Target: N-acetyltransferase domain-containing protein from Gammaproteobacteria.

Target sequence: MLIRLAKIEDLEKMIEIYNQAVGTRCATGDTEQVDYKKQLAWFHTHCSHKKPIFVAEFDGKVIGYNYLSDYRGERLAFRFTMETSYYIEQHYQRKGVASKLMEQVIAFCQQNGIKNLIAFVMEHNKPSIKFLEKQGFQQWGLLPRIADFNGIEYNHTIYGKRIEASVGCVLRTIAKQRQ

Starting minibinder sequence: MSSELFGPEGYIEIQERMEELAKKEGIKNPVSQFNLMYLMYQVALAHGKTSVDEISEEEWKKIEKEALELLKAQ

All structures and outcomes are computed, with each effect inferred by comparing predicted interfaces rather than measured.

## Candidate 1

Swap in P30A and the binder is predicted to bind much like the reference, initially the starting design. Pro30, in binder helix 2, lies against target Arg4, Phe54 and Gln104. Alanine keeps Arg4 and Phe54 in a shifted pose, suggesting that the Gln104 contact matters little. The reference stands.

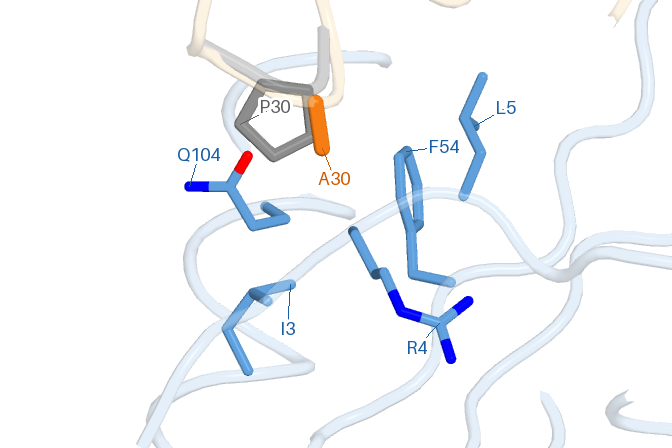
P30A beside target Arg4, Phe54 and Gln104, with the old side chain gray, the new one orange and target residues blue. Here and below, any dashes link polar atoms that lie close in one sampled model; some don't hold up in repeat predictions, and the text doesn't count them.

## Candidate 2

The predicted effect of E9K, E16K and F34V on binding is positive. Positions 9 and 16, in helix 1, make no steady target contact before or after their charge reversal. Phe34, in helix 2, meets target Leu5, Lys50, Lys51, Pro52 and Phe108. As the pose shifts, the smaller valine trades the lysines for His49 and Phe54. No single change can be credited, and all three enter the reference.

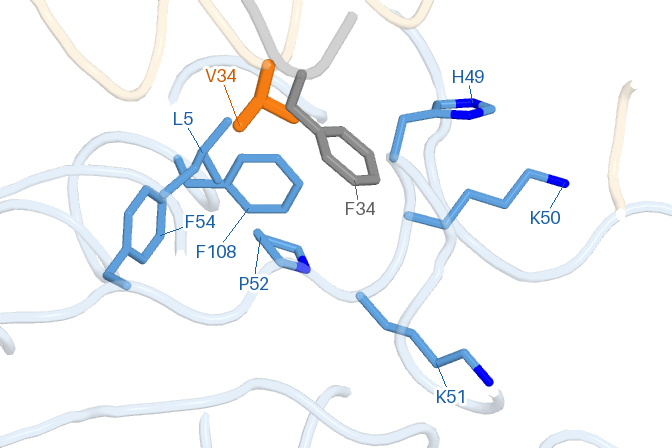
F34V among target Leu5, His49, Lys50, Lys51, Pro52, Phe54 and Phe108.

## Candidate 3

For the P8V and A46S variant, the modelled interface binds better. In helix 1, Val8 retains proline's contact with target His44 and adds Cys47. Ser46, in helix 2, grazes target Arg178, where alanine had no steady partner. The pose moves, bringing binder Leu5 to target His49 and binder Gln74 to target Val170. Added nonpolar packing may help, although neither change is isolated. Both are carried forward.

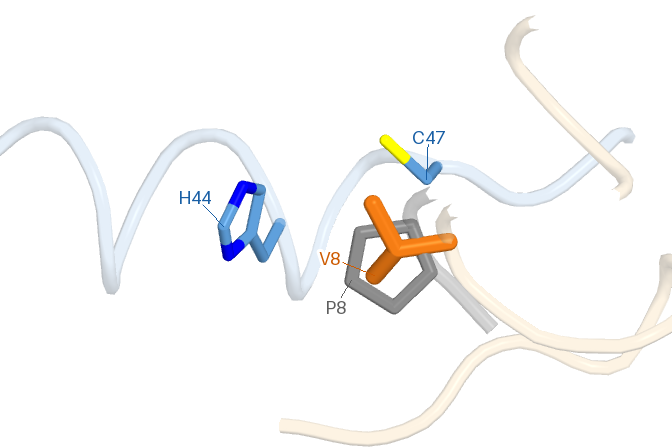
P8V with target His44 and Cys47.

## Candidate 4

The predicted affinity of the S3N and Q15Y variant comes out about even with the reference. Binder loop position 3 loses a faint contact with target Ser48. In helix 1, Gln15 hydrogen-bonds to the target backbone at Ala6, whereas tyrosine bonds at Leu5 and rests along Leu5, Ala6 and Lys7. In the shifted pose, binder Glu19 gains a salt bridge to target Lys7, while binder Leu5 leaves His49. Gains and losses may cancel, and neither change is kept.

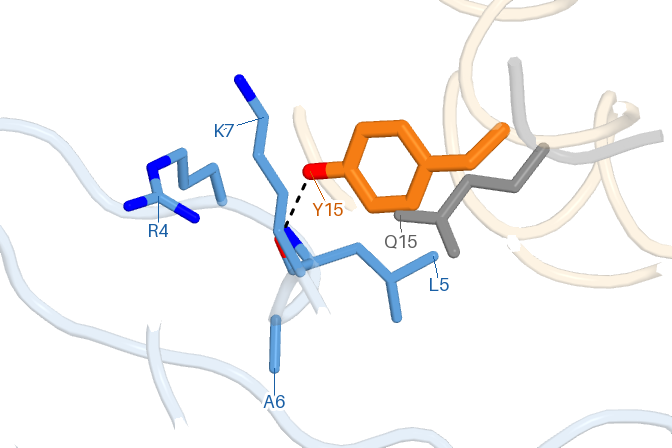
Q15Y alongside target Arg4, Leu5, Ala6 and Lys7.

## Candidate 5

Our model estimates that V34F boosts binding. Valine in the reference contacts target Leu5, Phe54 and Phe108. The restored ring gives up Phe54 but reaches Lys50, Lys51 and Pro52, probably filling this largely nonpolar site more fully.

The pose adjusts: binder Val8 gains target Ile8, and binder Tyr11 gains Phe43 and a hydrogen bond to the Ala6 backbone. Binder Leu5, Tyr11 and Pro30 lose target His49, Ser48 and Ile3, respectively. Phe34 is retained, and its advantage hints that candidate 2 owed its gain to the lysines, though the backgrounds differ.

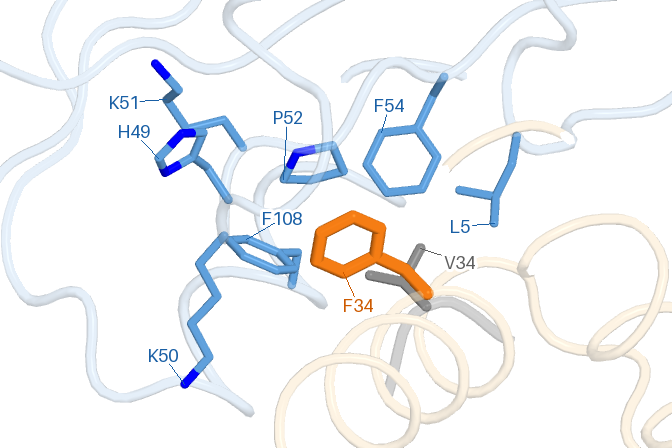
V34F among target Leu5, Lys50, Lys51, Pro52, Phe54 and Phe108.

## Candidate 6

The Y11E variant looks, in the prediction, like a far worse binder than the reference. Glutamate at this helix 1 position still meets target Phe43 and Cys47, and adds His44, but loses the Ala6 backbone hydrogen bond. Binder Val8, Val31 and Tyr38 also lose target Ile8, Gln111 and His49, respectively. A charged group is probably a poor substitute for a ring that both packs and donates a hydrogen bond. Tyr11 stays.

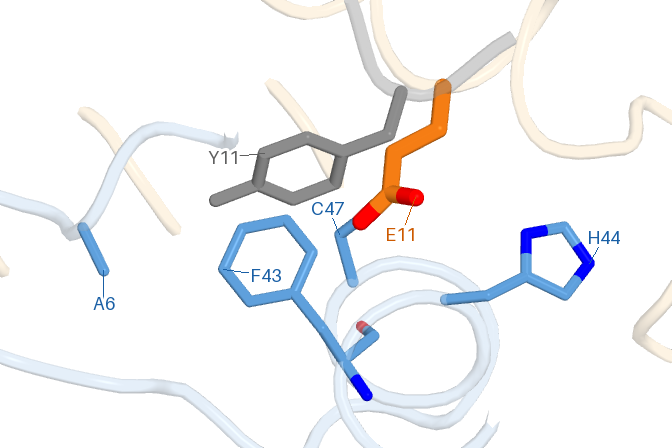
Y11E with target Ala6, Phe43, His44 and Cys47.

## Candidate 7

Swap in Y38E and Y41L and the binder ends up much weaker in the model. These helix 2 tyrosines cover a target loop, Tyr38 at His49 and Lys50, and Tyr41 at Ser48. Glu38 holds only His49, despite a charge complementary to Lys50, and Leu41 has no steady contact. The Val8 contact with target Ile8 and the Tyr11 hydrogen bond also disappear. Reduced coverage of the loop may be responsible, and both changes are dropped.

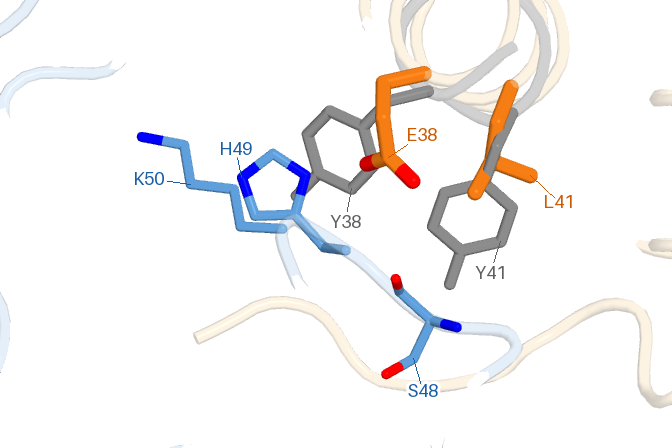
Y38E and Y41L facing target Ser48, His49 and Lys50.

## Candidate 8

The computed effect of V8K, F34Y and A73K on binding is strongly negative. Binder Lys8 keeps target His44 but loses Ile8, and Tyr34 keeps the phenylalanine's partners except Lys51. Position 73, in helix 3, has no steady contact either way. The pose shifts, costing the Tyr11 hydrogen bond and the Tyr41 contact with target Ser48. Added polarity at two packing positions is a plausible cause, and the reference is unchanged.

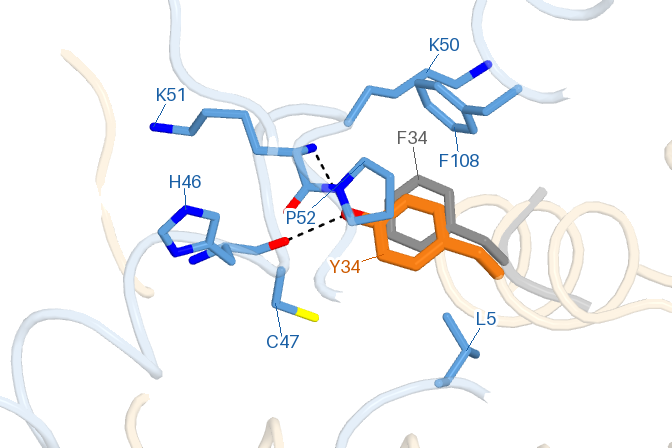
F34Y among target Leu5, Lys50, Lys51, Pro52 and Phe108.

## Candidate 9

For the G7A variant, the interface is expected to bind worse. Gly7, in the binder loop preceding helix 1, brushes target His44, Cys47 and Ser48, and alanine brushes only the first two. This small difference hardly explains the result, though the loop may need a backbone shape that suits glycine. Gly7 remains.

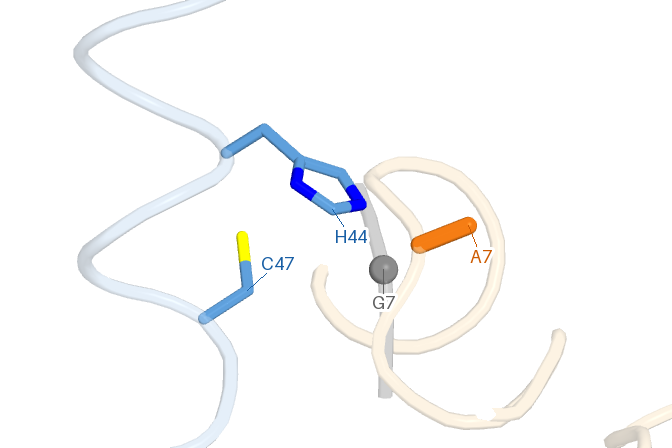
G7A near target His44 and Cys47.

## Candidate 10

The modelled affinity of the Q33A and Y38F variant comes out far behind the reference. Position 33, in helix 2, only skims target Leu5 with either residue. Without the hydroxyl, binder Phe38 keeps target Lys50 but loses His49. Binder Val31 also leaves target Phe54, and Asn35 loses its hydrogen bond to Asn112. The two changes cannot be separated, and neither is adopted.

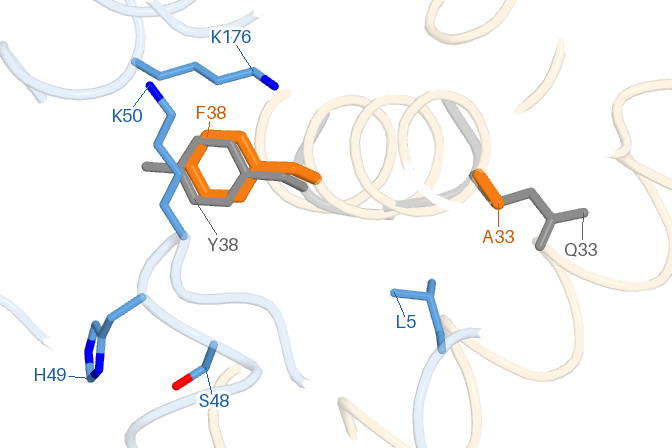
Y38F and Q33A with target Leu5, Ser48, His49 and Lys50.

## Candidate 11

Our model estimates that V8K with M37Y greatly diminishes binding. Binder Lys8 loses target Ile8 and now only grazes His44. In helix 2, Tyr37 replaces methionine's faint Leu5 contact with a hydrogen bond to the target Cys47 backbone. Binder Tyr11 gains His44 but loses its Ala6 bond, and Tyr41 leaves Ser48. These losses echo candidate 8, casting suspicion on the shared lysine without isolating it. The reference holds.

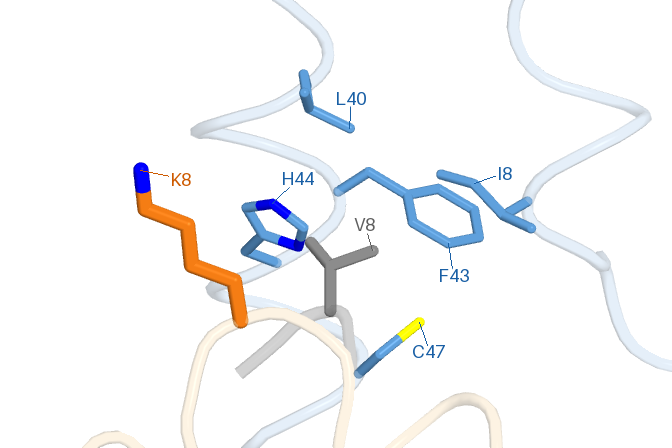
V8K with target Ile8, Leu40, Phe43, His44 and Cys47.

## Candidate 12

The N35T and Y38V variant looks like a worse binder than the reference in the model. Asn35, in helix 2, hydrogen-bonds to target Gln111 and Asn112, whereas threonine merely brushes Ile174. Binder Val38 keeps target His49 but not Lys50, while Val31 and Tyr41 lose Phe54 and Ser48, respectively. Both new side chains may be too short for the original partners, and both are discarded.

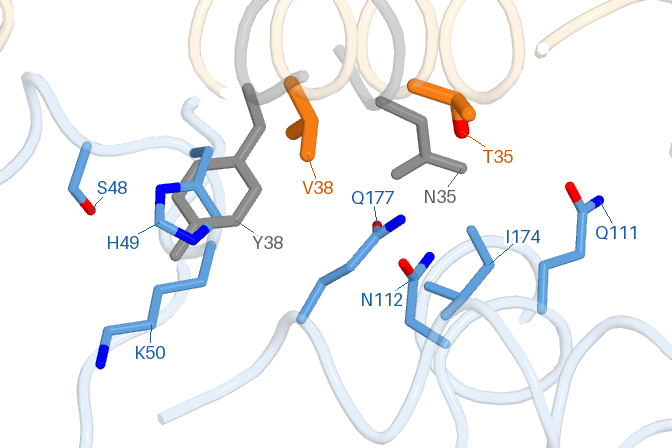
Y38V and N35T near target His49, Lys50, Gln111, Asn112 and Ile174.

## Candidate 13

Swap in I12A, Q15N and F34M and predicted binding becomes far weaker. In the reference, Ile12 of helix 1 rests on target Ile8, Gln15 bonds to the Ala6 backbone and contacts Lys7, and Phe34 sits by Leu5 and Phe108. The variant cannot be placed reliably, so its contacts are unknown. Trimming side chains on both helices may remove too much support. None of the changes is kept.

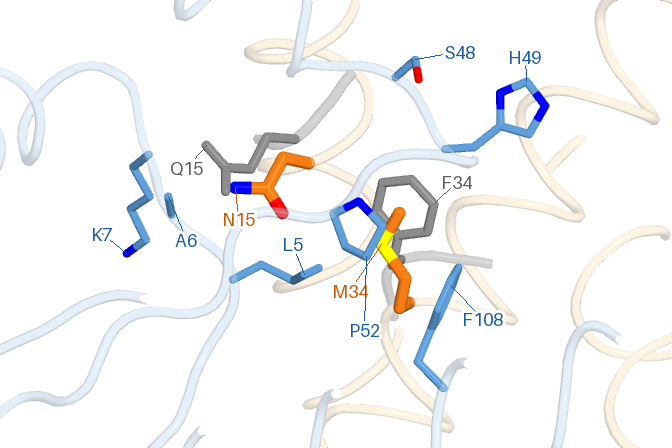
F34M and Q15N with target Leu5, Ala6, Lys7, Pro52 and Phe108.

## Candidate 14

The expected effect of F34Y and Y41N on binding is negative. Binder Tyr34 still meets target Leu5, Pro52 and Phe108, and exchanges packing against the lysines for hydrogen bonds to the Ser48 and Lys50 backbone. Asn41 loses target Ser48, which binder Glu4 now contacts, and binder Val8 leaves Ile8. The new bonds apparently do not repay the lost packing, so the reference stays.

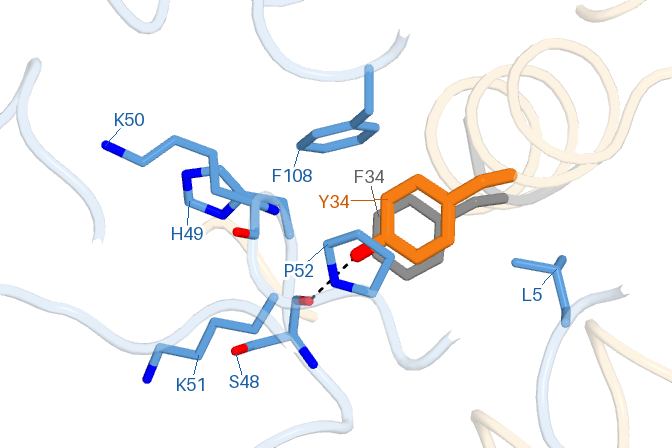
F34Y with target Leu5, Ser48, Lys50, Pro52 and Phe108.

## Candidate 15

For the N35D variant, the computed interface binds far worse. Aspartate forfeits the hydrogen bonds to target Gln111 and Asn112, making only glancing contact with them, Lys50 and Phe108. Binder Val8 gains target Leu40, but Val31 loses Phe54. Since the two side chains are similar in size, the likely cause is the missing amide donor or the added charge. Asn35 is retained.

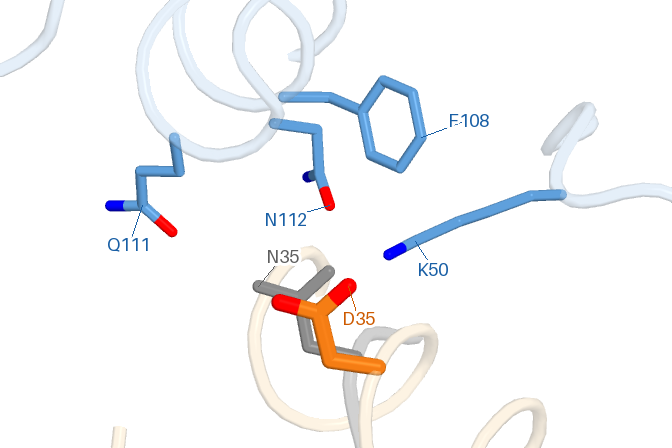
N35D with target Lys50, Phe108, Gln111 and Asn112.

## Candidate 16

The predicted affinity of the Y38W variant comes out roughly level with the reference. Tryptophan covers target His49 and Lys50 as tyrosine does, whereas glutamate, phenylalanine and valine each lost one of them. A large ring bearing a polar group may be what suits this site. Tyr38 stays.

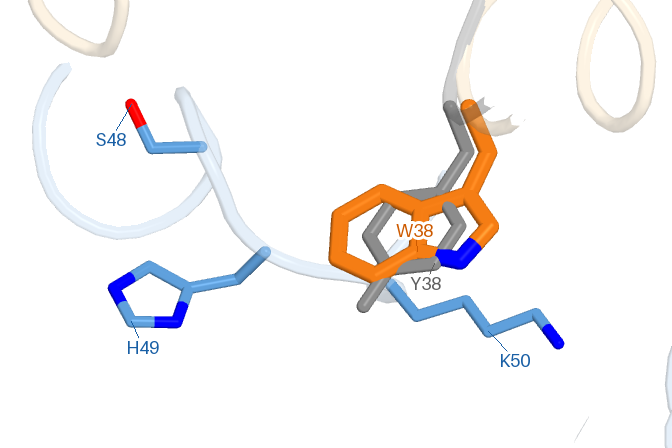
Y38W against target Ser48, His49 and Lys50.

## Final design and target preferences

The best design is candidate 5, which differs from the start by P8V, E9K, E16K and A46S. It is predicted to bind far better than the starting design, with a confidently modelled interface.

Final sequence: MSSELFGVKGYIEIQKRMEELAKKEGIKNPVSQFNLMYLMYQVALSHGKTSVDEISEEEWKKIEKEALELLKAQ

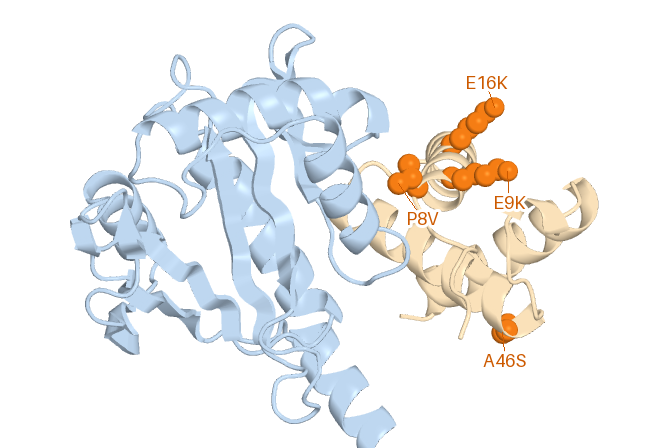
The final complex, with the target pale blue, the binder pale orange and side chains that differ from the start as orange spheres.

On binder helix 1, the predictions favor valine at position 8 against target Ile8 and His44, preceded by glycine at 7. Tyrosine at 11 packs against target Phe43 and Cys47 while bonding to the Ala6 backbone. Ile12 and Gln15 extend this face to target Ile8, Ala6 and Lys7, although neither is tested alone.

On helix 2, they favor phenylalanine at 34 among target Leu5, Pro52 and Phe108, and a neutral amide at 35 for Gln111 and Asn112. Tyrosine or tryptophan at 38 covers target His49 and Lys50, with Tyr41 on Ser48. Val31 supplies nonpolar packing against target Phe54 and Phe108, and position 30 tolerates alanine.

Single changes argue against acidic residues at 11 and 35, alanine at 7 and valine at 34. Combined changes argue, less directly, against lysine at 8, tyrosine at 34, and smaller side chains at 38 and 41.